User: Which surface of bacterial 6,7-dimethyl-8-ribityllumazine synthase does this 70-residue minibinder cover?

Target: MTRTIEGSVESGGDDRYGIVAGRFNGFITESLLKGALDGLRRHGADEDRIDVVWVPGAFEIPLVARNMAASGRYGAVICLGCVIRGATPHFDYVAGEAANGIAAASRDTGVPVIFGVLTTENLEQAIERAGTKAGNRGWDAALAALEMADVMRKLGGPGGPGGPGGPGGPGGPGGPSRPGDPE

Starting binder: GSSYFSKEEEEKIIIDEMKYAAKQYSIIERLKKENKEDEDEDLEELLEKGLKEIAENYNNLVILLEELNQ

Folding the sequences together gives this model.
């Protein structure tokens, strides 16, 4: 019988969420942040459980995201920013380094690090995806963060059932022990 | 601190950034005209913030260009 594990988009327990926001194209990123905060709040994560860190631009996002993820303080980290082709002669490198660094931060720490950075061909596309005609990428990133935090918890991430140090996991409180049970 | 670009290279970079900012400003002005038909309040707020940010960037580039040419 196939078992299916799906994450809820409701904030779990005492989970905290980190957000790293790039200031370059700041009016876009501010709109993404508004959407992300709204998404988190509407799904049970109030401001008291959210930390926002601003950085100069997309190049700096992976460093901070990795540090937040590695801290053990967050169930997920959300990365927000905007890279538009034509703003620099090296758009592909900046966008690619941000994407690769964000993915690596997640793989290296085992904590979900969500790519909510717009990488667009022009300003109009960025505006459309920042809370207008094409939705809000920041809202979508928040929902992904909530879902992934819950997926990881259900798979037995740090402190979860079956995970290291969690109930029933290696080094955690085992099942009931009675006098005479096998060791 | 020190720059690895010549004065002429720095001037060209600043001017190119000013041209880019002017282009983006005009794109936002067009989008604001188009939004008068839709009356999307969230879009209007975003576009107004964009005009302010781009204007500030442009003014900073003017200052940089003036300093370079002193």
């Amino acid at each position: 019988m196939t078992r299916t594990i799906e994450g809820s988009v409701e904030s779990g327990g005492d989970d905290r969420y980190g957000i790293v926001a790039g200031r370059f194209n700041g009016f876009i990123t501010e709109s993404l942040l508004k959407g992300a905060l709204d998404g988190l709040r509407r799904h049970g994560a109030d401001e008291d459980r959210i930390d926002v860190v601003w950085v100069p631009g997309a190049f700096e996002i992976p460093l901070v995201a990795r540090n937040m993820a590695a801290s053990g303080r967050y169930g997920a980290v959300i990365c927000l920013g905007c890279v538009i082709r034509g703003a620099t002669p090296h758009f592909d490198y900046v966008a690619g380094e941000a994407a690769n660094g964000i993915a690596a931060a997640s793989r290296d720490t085992g904590v979900p690090v969500i790519f909510g950075v717009l990488t667009t061909e022009n300003l109009e596309q960025a505006i459309e995806r920042a809370g207008t005609k094409a939705g809000n990428r920041g809202w979508d990133a928040a929902l992904a963060a909530l879902e992934m935090a819950d997926v990881m918890r259900k798979l037995g991430g740090p402190g979860g059932p079956g995970g290291p140090g969690g109930p029933g996991g290696p080094g955690g409180p085992g099942g009931p022990s009675r006098p005479g049970d096998p060791e | 601190g020190s720059s690895y670009f010549s004065k002429e290279e720095e001037e060209k970079i600043i001017i190119d950034e000013m041209k880019y900012a002017a282009k983006q400003y005009s794109i936002i002005e067009r989008l604001k005209k188009e939004n008068k038909e839709d009356e999307d309040e969230d879009l209007e707020e975003l576009l107004e913030k964009g005009l302010k940010e781009i204007a500030e960037n442009y003014n900073n580039l003017v200052i940089l260009l003036e300093e370079l040419n002193q």

Model: Its two helices cover a hydrophobic patch formed by target F27, L123 and I127, bordered by acidic E30 and E124 and the loop carrying G86 and A87. All structures and outcomes here are computational predictions, not measurements.

User: Comparing each mutant with the best design so far, what does binder mutation Q24T do?

Model: It ranks lower, so the starting design stays. Q24, in the first helix, rests against target L123, which the shorter threonine hardly reaches. The position probably needs length.

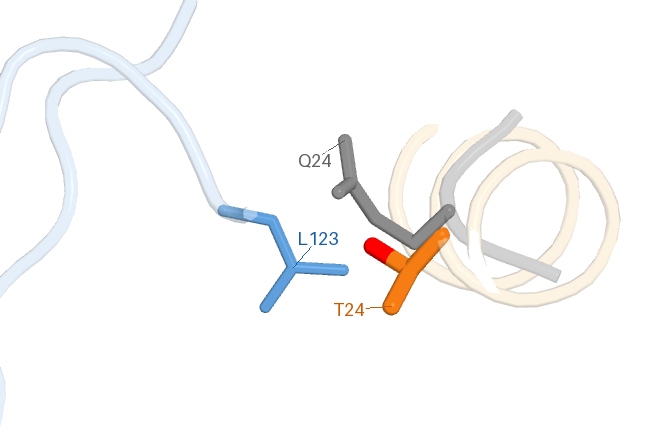
Q24T beside target L123, with the old side chain gray, the new one orange and the target blue. In every panel, a dashed line is a polar contact in that particular model; only those that persist from model to model count as bonds in the text.

User: What about E17Q/E37G/L46M?

Model: This mutant ranks higher and becomes the best design so far. In the second helix, M46 keeps leucine's contact with target F27 but not I127. In the first, Q17 now grazes target P89, while position 37 stays off the interface. Binder E53 gains target N25, and binder L31 loses target E124. These mixed changes single out no cause.

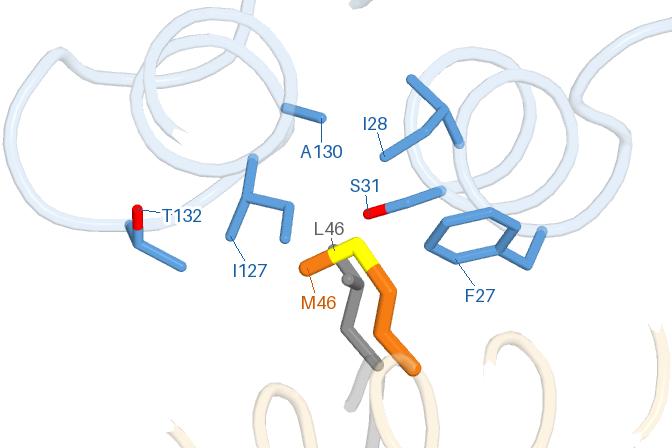
L46M among target F27, I28, I127 and A130.

User: And N57R?

Model: It is predicted to bind more tightly and is kept. N57, in the second helix, has no lasting contact, whereas arginine lies against target F24 and hydrogen-bonds to N25. Its long chain and polar tip seem to suit these aromatic and amide neighbours. Binder Y20 also gains a hydrogen bond to the target R85 backbone, and binder I27 meets target L123, though binder L43 leaves target T132.

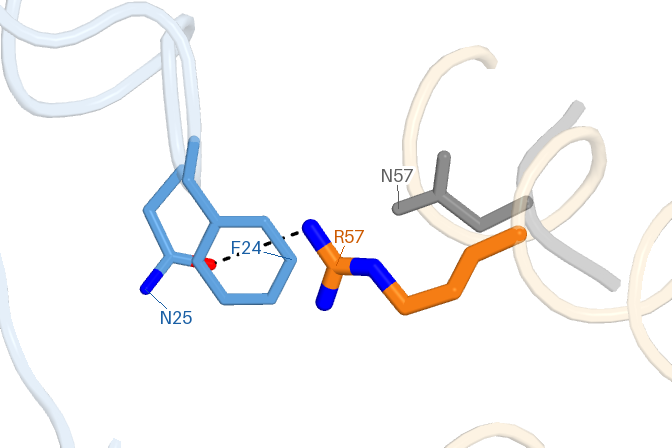
N57R beside target F24 and N25.

User: How does Y20M fare?

Model: It ranks about the same and is not adopted. This first-helix tyrosine covers target G86 and A87 and bonds to the R85 backbone. Methionine retains only the G86 contact, which suggests the hydrogen bond is dispensable.

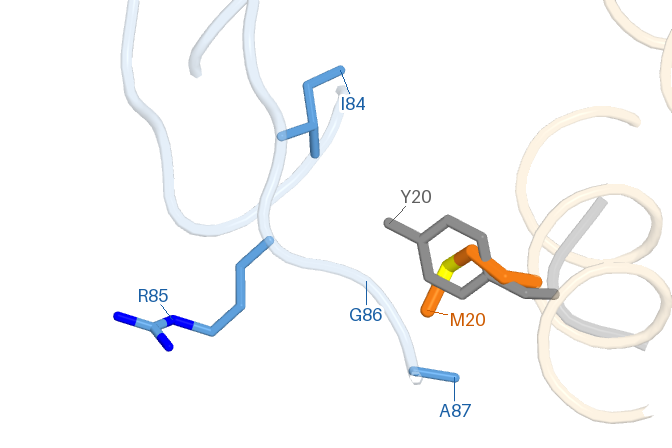
Y20M beside target R85, G86 and A87.

User: What happens with E45D?

Model: The mutation is predicted to be tolerated, with no real gain, so E45 stays. The shorter acid loses a glancing contact between the second helix and target K34, while binder L43 and M46 pick up target T132 and I28, respectively.

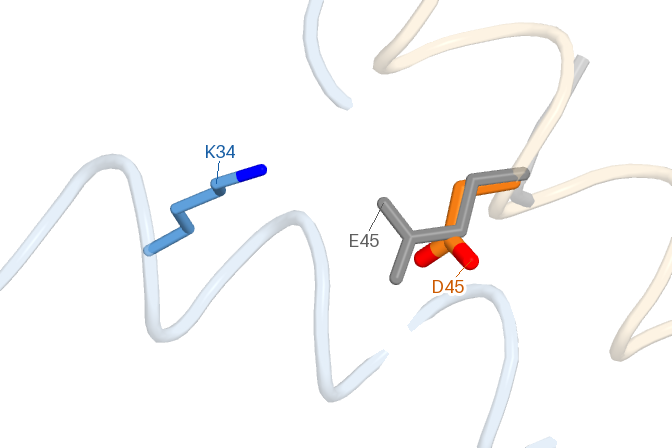
E45D near target K34.

User: And K49F/E53A/R57D?

Model: It ranks far worse and is discarded. Along the second helix, F49 touches target F27 and E30 but cannot form lysine's salt bridge to E30. A53 loses glutamate's hydrogen bonds to the backbone of target N25, G26 and F27, and D57 loses target F24 and N25. Dismantling this polar network is the likely cause, though each mutation's share is unknown.

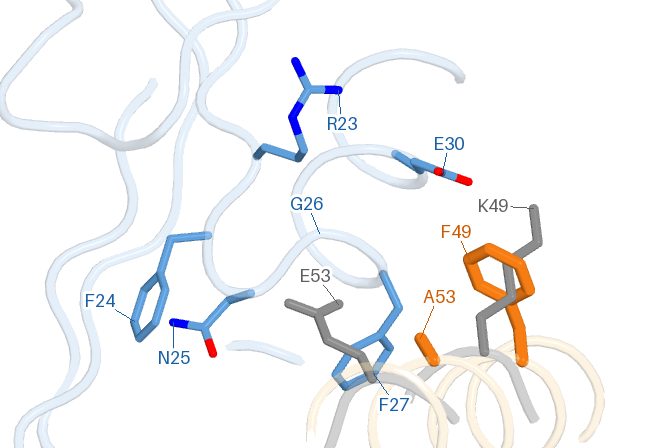
E53A and K49F with target N25, G26, F27 and E30.

User: What does I27Y do?

Model: Weaker binding is predicted, so I27 stays. Either side chain reaches from the first helix to target L123 and E124, but with tyrosine the salt bridge between binder R30 and target E124 disappears. The bulky ring may crowd that pair.

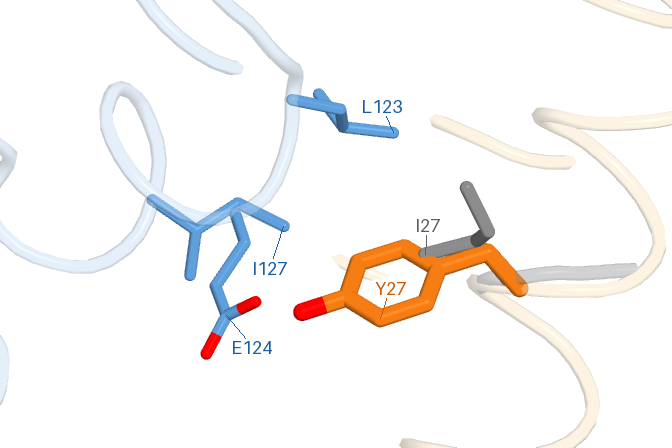
I27Y beside target L123, E124 and I127.

User: How about Y20L/L43W/M46I?

Model: The combination is predicted to be severely damaging and is dropped. L20 still covers target G86 and A87, without the backbone bond. W43 gains packing against target I127 and T132, while I46 keeps target F27 but trades I127 and A130, which methionine reaches in the best design so far, for S31. Binder I27 also loses target L123, and binder R57 its bond to target N25. The altered shapes may shift how the helices sit.

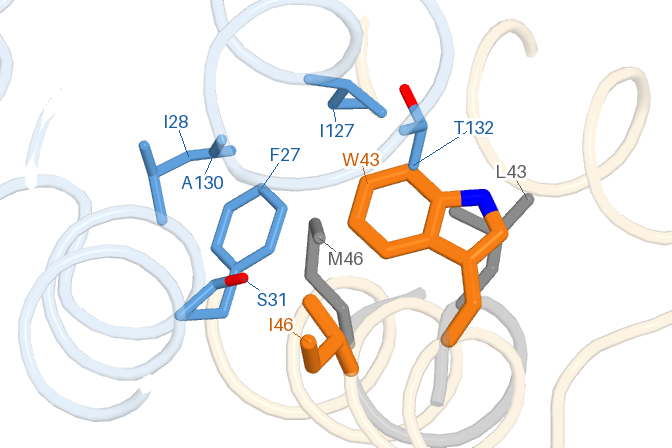
M46I and L43W among target F27, S31, I127, A130 and T132.

User: And Y20M/A22V/Q24M?

Model: By the model, this mutant is more likely to bind, and all three mutations carry forward. M24 spans target A87 and L123, where glutamine meets only L123. M20 covers target G86 and A87 without tyrosine's hydrogen bond, and V22 makes no lasting contact. Binder F5 and Q17 also settle against target H90 and P89, respectively. Since Y20M alone is neutral, a flexible hydrophobic chain at 24 is a plausible contributor, but its effect is not isolated.

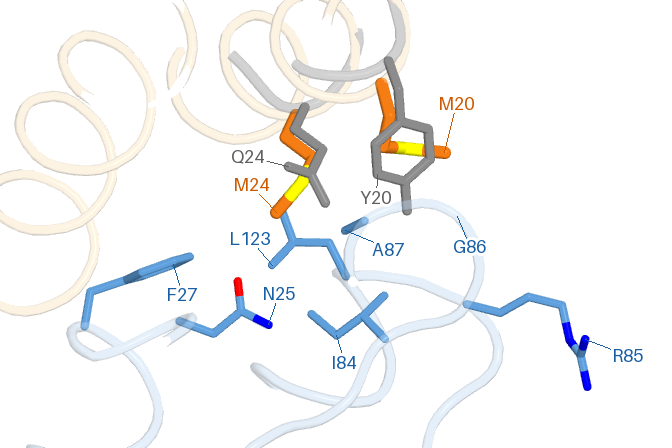
Y20M and Q24M with target G86, A87 and L123.

User: What about G50S?

Model: It ranks far lower, so glycine stays. G50, in the second helix, just brushes target F27, and the mutant cannot be placed reliably on the target. There may be no room for even a small side chain.

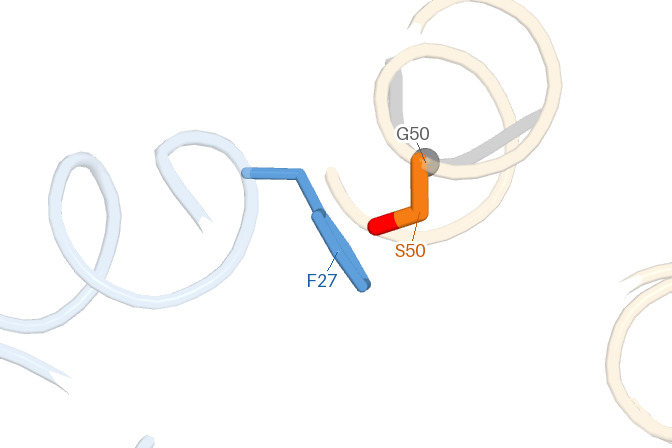
G50S, laid onto the earlier design's pose, beside target F27.

User: How does M24F/I27Y/M46L compare?

Model: It ranks worse and is set aside. F24 adds target I84 to A87 and L123, while L46 holds target F27 and I127 but loses A130. Y27 keeps target L123 and E124, yet binder R30 again loses its salt bridge. I27Y is damaging alone, so phenylalanine at 24 cannot be judged separately.

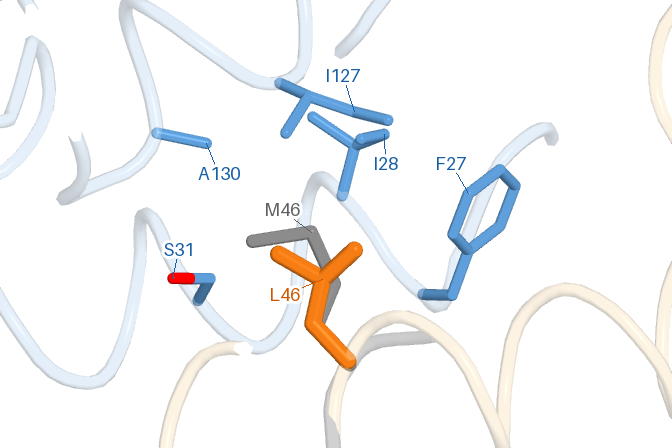
M46L among target F27, I127 and A130.

User: And M20E/L31K/R57K?

Model: Much weaker binding is predicted, and none is kept. E20 still lies on target G86 and A87, placing a charge where it may be poorly compensated. K31, in the first helix, meets target E124 instead of grazing I127. K57 only skims target F24 and A87 and lacks the N25 bond, hinting that positive charge alone cannot replace arginine. Binder F5 and Q17 lose their packing too.

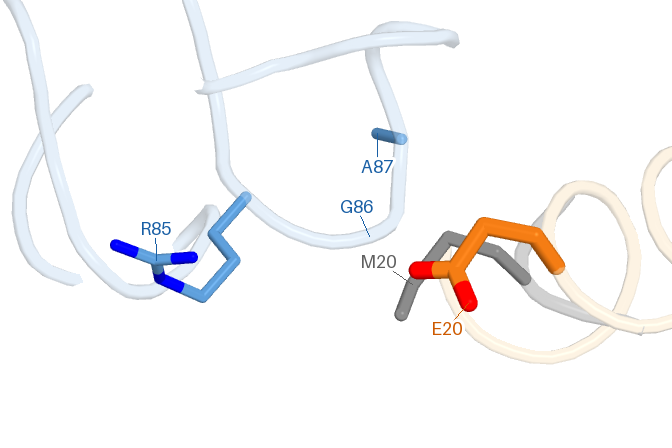
M20E beside target R85, G86 and A87.

User: What happens with I13Y/D40L/R57F?

Model: The model makes this mutant far less likely to bind, so it is dropped. It has no dependable placement from which to read contacts. Beforehand, first-helix I13 grazes target H90 and loop residue D40 is off the interface. Phenylalanine cannot reproduce R57's hydrogen bond to target N25, which is one possible cause.

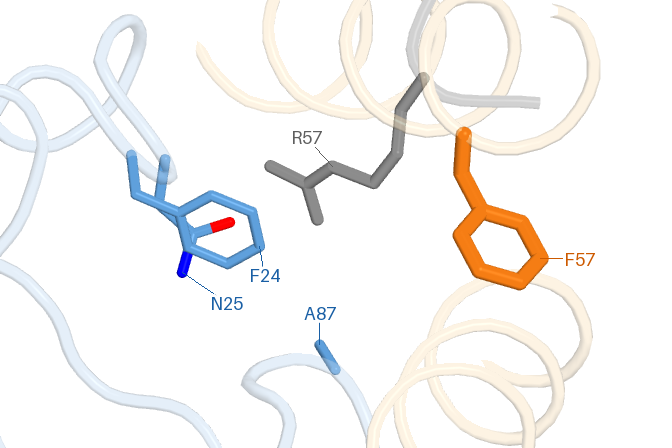
R57F, laid onto the earlier design's pose, with target F24, N25 and A87.

User: And Q17F/E53A/R57M?

Model: It ranks far lower and is not retained. Its bound arrangement is uncertain, so whether F17 keeps glutamine's contact with target P89 is unknown. Alanine and methionine cannot supply the side-chain hydrogen bonds that binder E53 and R57 make around target N25, which probably matters.

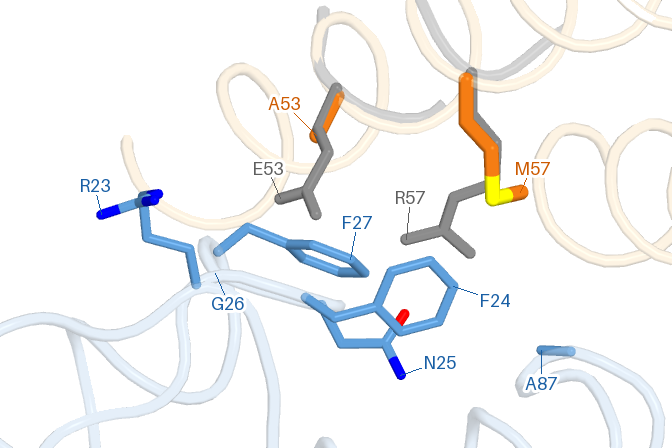
E53A and R57M, laid onto the earlier design's pose, near target F24, N25, G26 and F27.

User: What does D42N/L43Q/E53R do?

Model: These second-helix mutations are predicted to be highly damaging together and are discarded. N42 now brushes target K34, and Q43 meets target T132 instead of skimming I127. R53 forms a salt bridge with target E30, but glutamate's backbone bonds vanish, as does binder R57's bond to target N25. A new charge pair apparently cannot replace a carboxylate accepting hydrogen bonds from backbone amides.

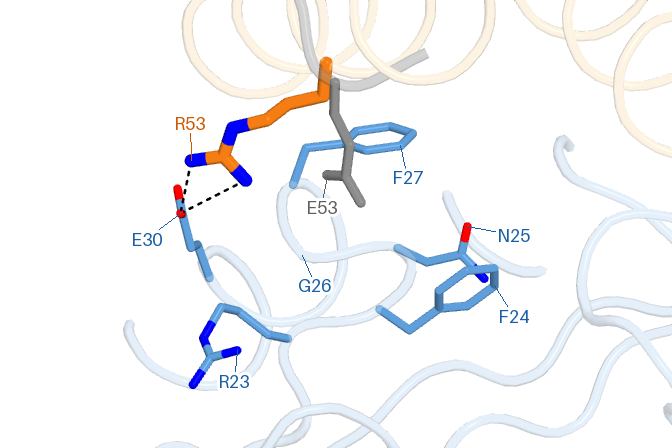
E53R with target N25, G26, F27 and E30.

User: How about G1S/E39G/L68V?

Model: Its rank is essentially unchanged, and the best design so far stands. Binder loop positions 1 and 39 and second-helix position 68 have no persistent target contact before or after, consistent with that tolerance.

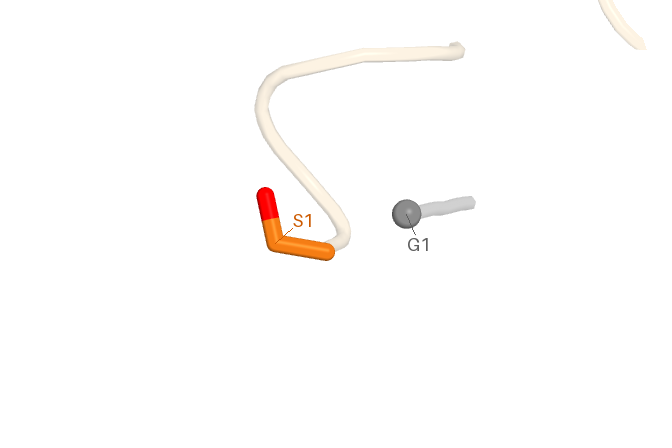
G1S, with no target residue close enough to draw.

User: And R30Y/L43V/L47I?

Model: This one is predicted to bind more weakly and is not adopted. Y30 loses arginine's salt bridge to target E124. Both second-helix leucines lightly touch target I127; V43 instead meets target T132, and I47 has no stable partner. Binder E45 also sits near the like-charged target E30, so poorer electrostatics may explain the decline.

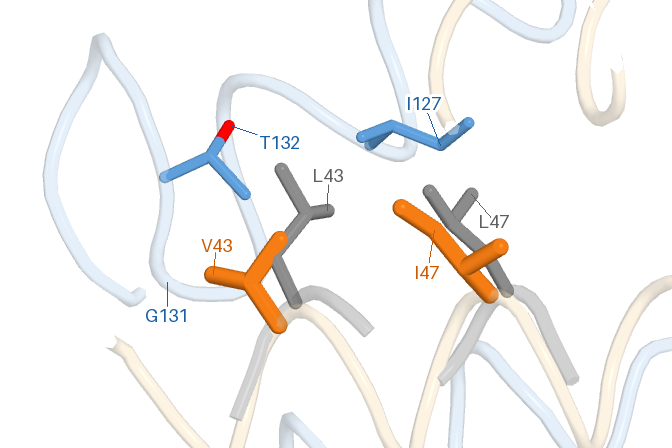
L43V and L47I near target I127, G131 and T132.

User: What about I27K/E53Q/R57S?

Model: It ranks far worse and is dropped. With no trustworthy bound structure, only inference is possible: K27 brings a charge beside hydrophobic target L123, Q53 removes the charge facing the target backbone, and S57 is probably too short to reach target F24 and N25.

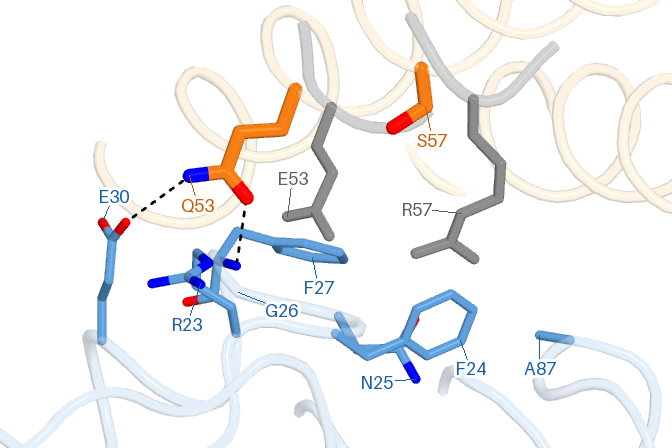
E53Q and R57S, laid onto the earlier design's pose, near target F24, N25, G26 and F27.

User: Which design is best overall?

Model: The one carrying E17Q/Y20M/A22V/Q24M/E37G/L46M/N57R. It ranks far higher than the start, and its interface is predicted with confidence.

Its sequence: GSSYFSKEEEEKIIIDQMKMAVKMYSIIERLKKENKGDEDEDLEEMLEKGLKEIAERYNNLVILLEELNQ

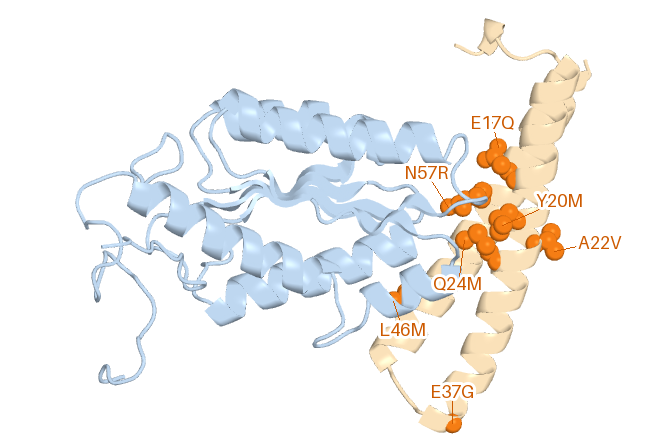
The final complex, with the target pale blue, the binder pale orange and side chains that differ from the start as orange spheres.

User: What does this target want from a binder?

Model: On the binder's second helix, the predictions favor glutamate at 53 for the backbone of target N25, G26 and F27, arginine at 57 for target F24 and N25, and glycine at 50 beside target F27. They favor aliphatic side chains over the hydrophobic patch: binder M24, I27, I28 and M46 together cover target F27, L123 and I127. Position 20 accepts methionine or tyrosine against target G86. At the rim, binder R30, K49 and E45 pair with target E124, E30 and K34, respectively, though 45 also tolerates aspartate.

The predictions argue against serine at 50, short threonine at 24 and bulky tyrosine at 27. Every mutant that replaces E53 or R57 also ranks far lower, always alongside other mutations, so keeping both is the safer choice.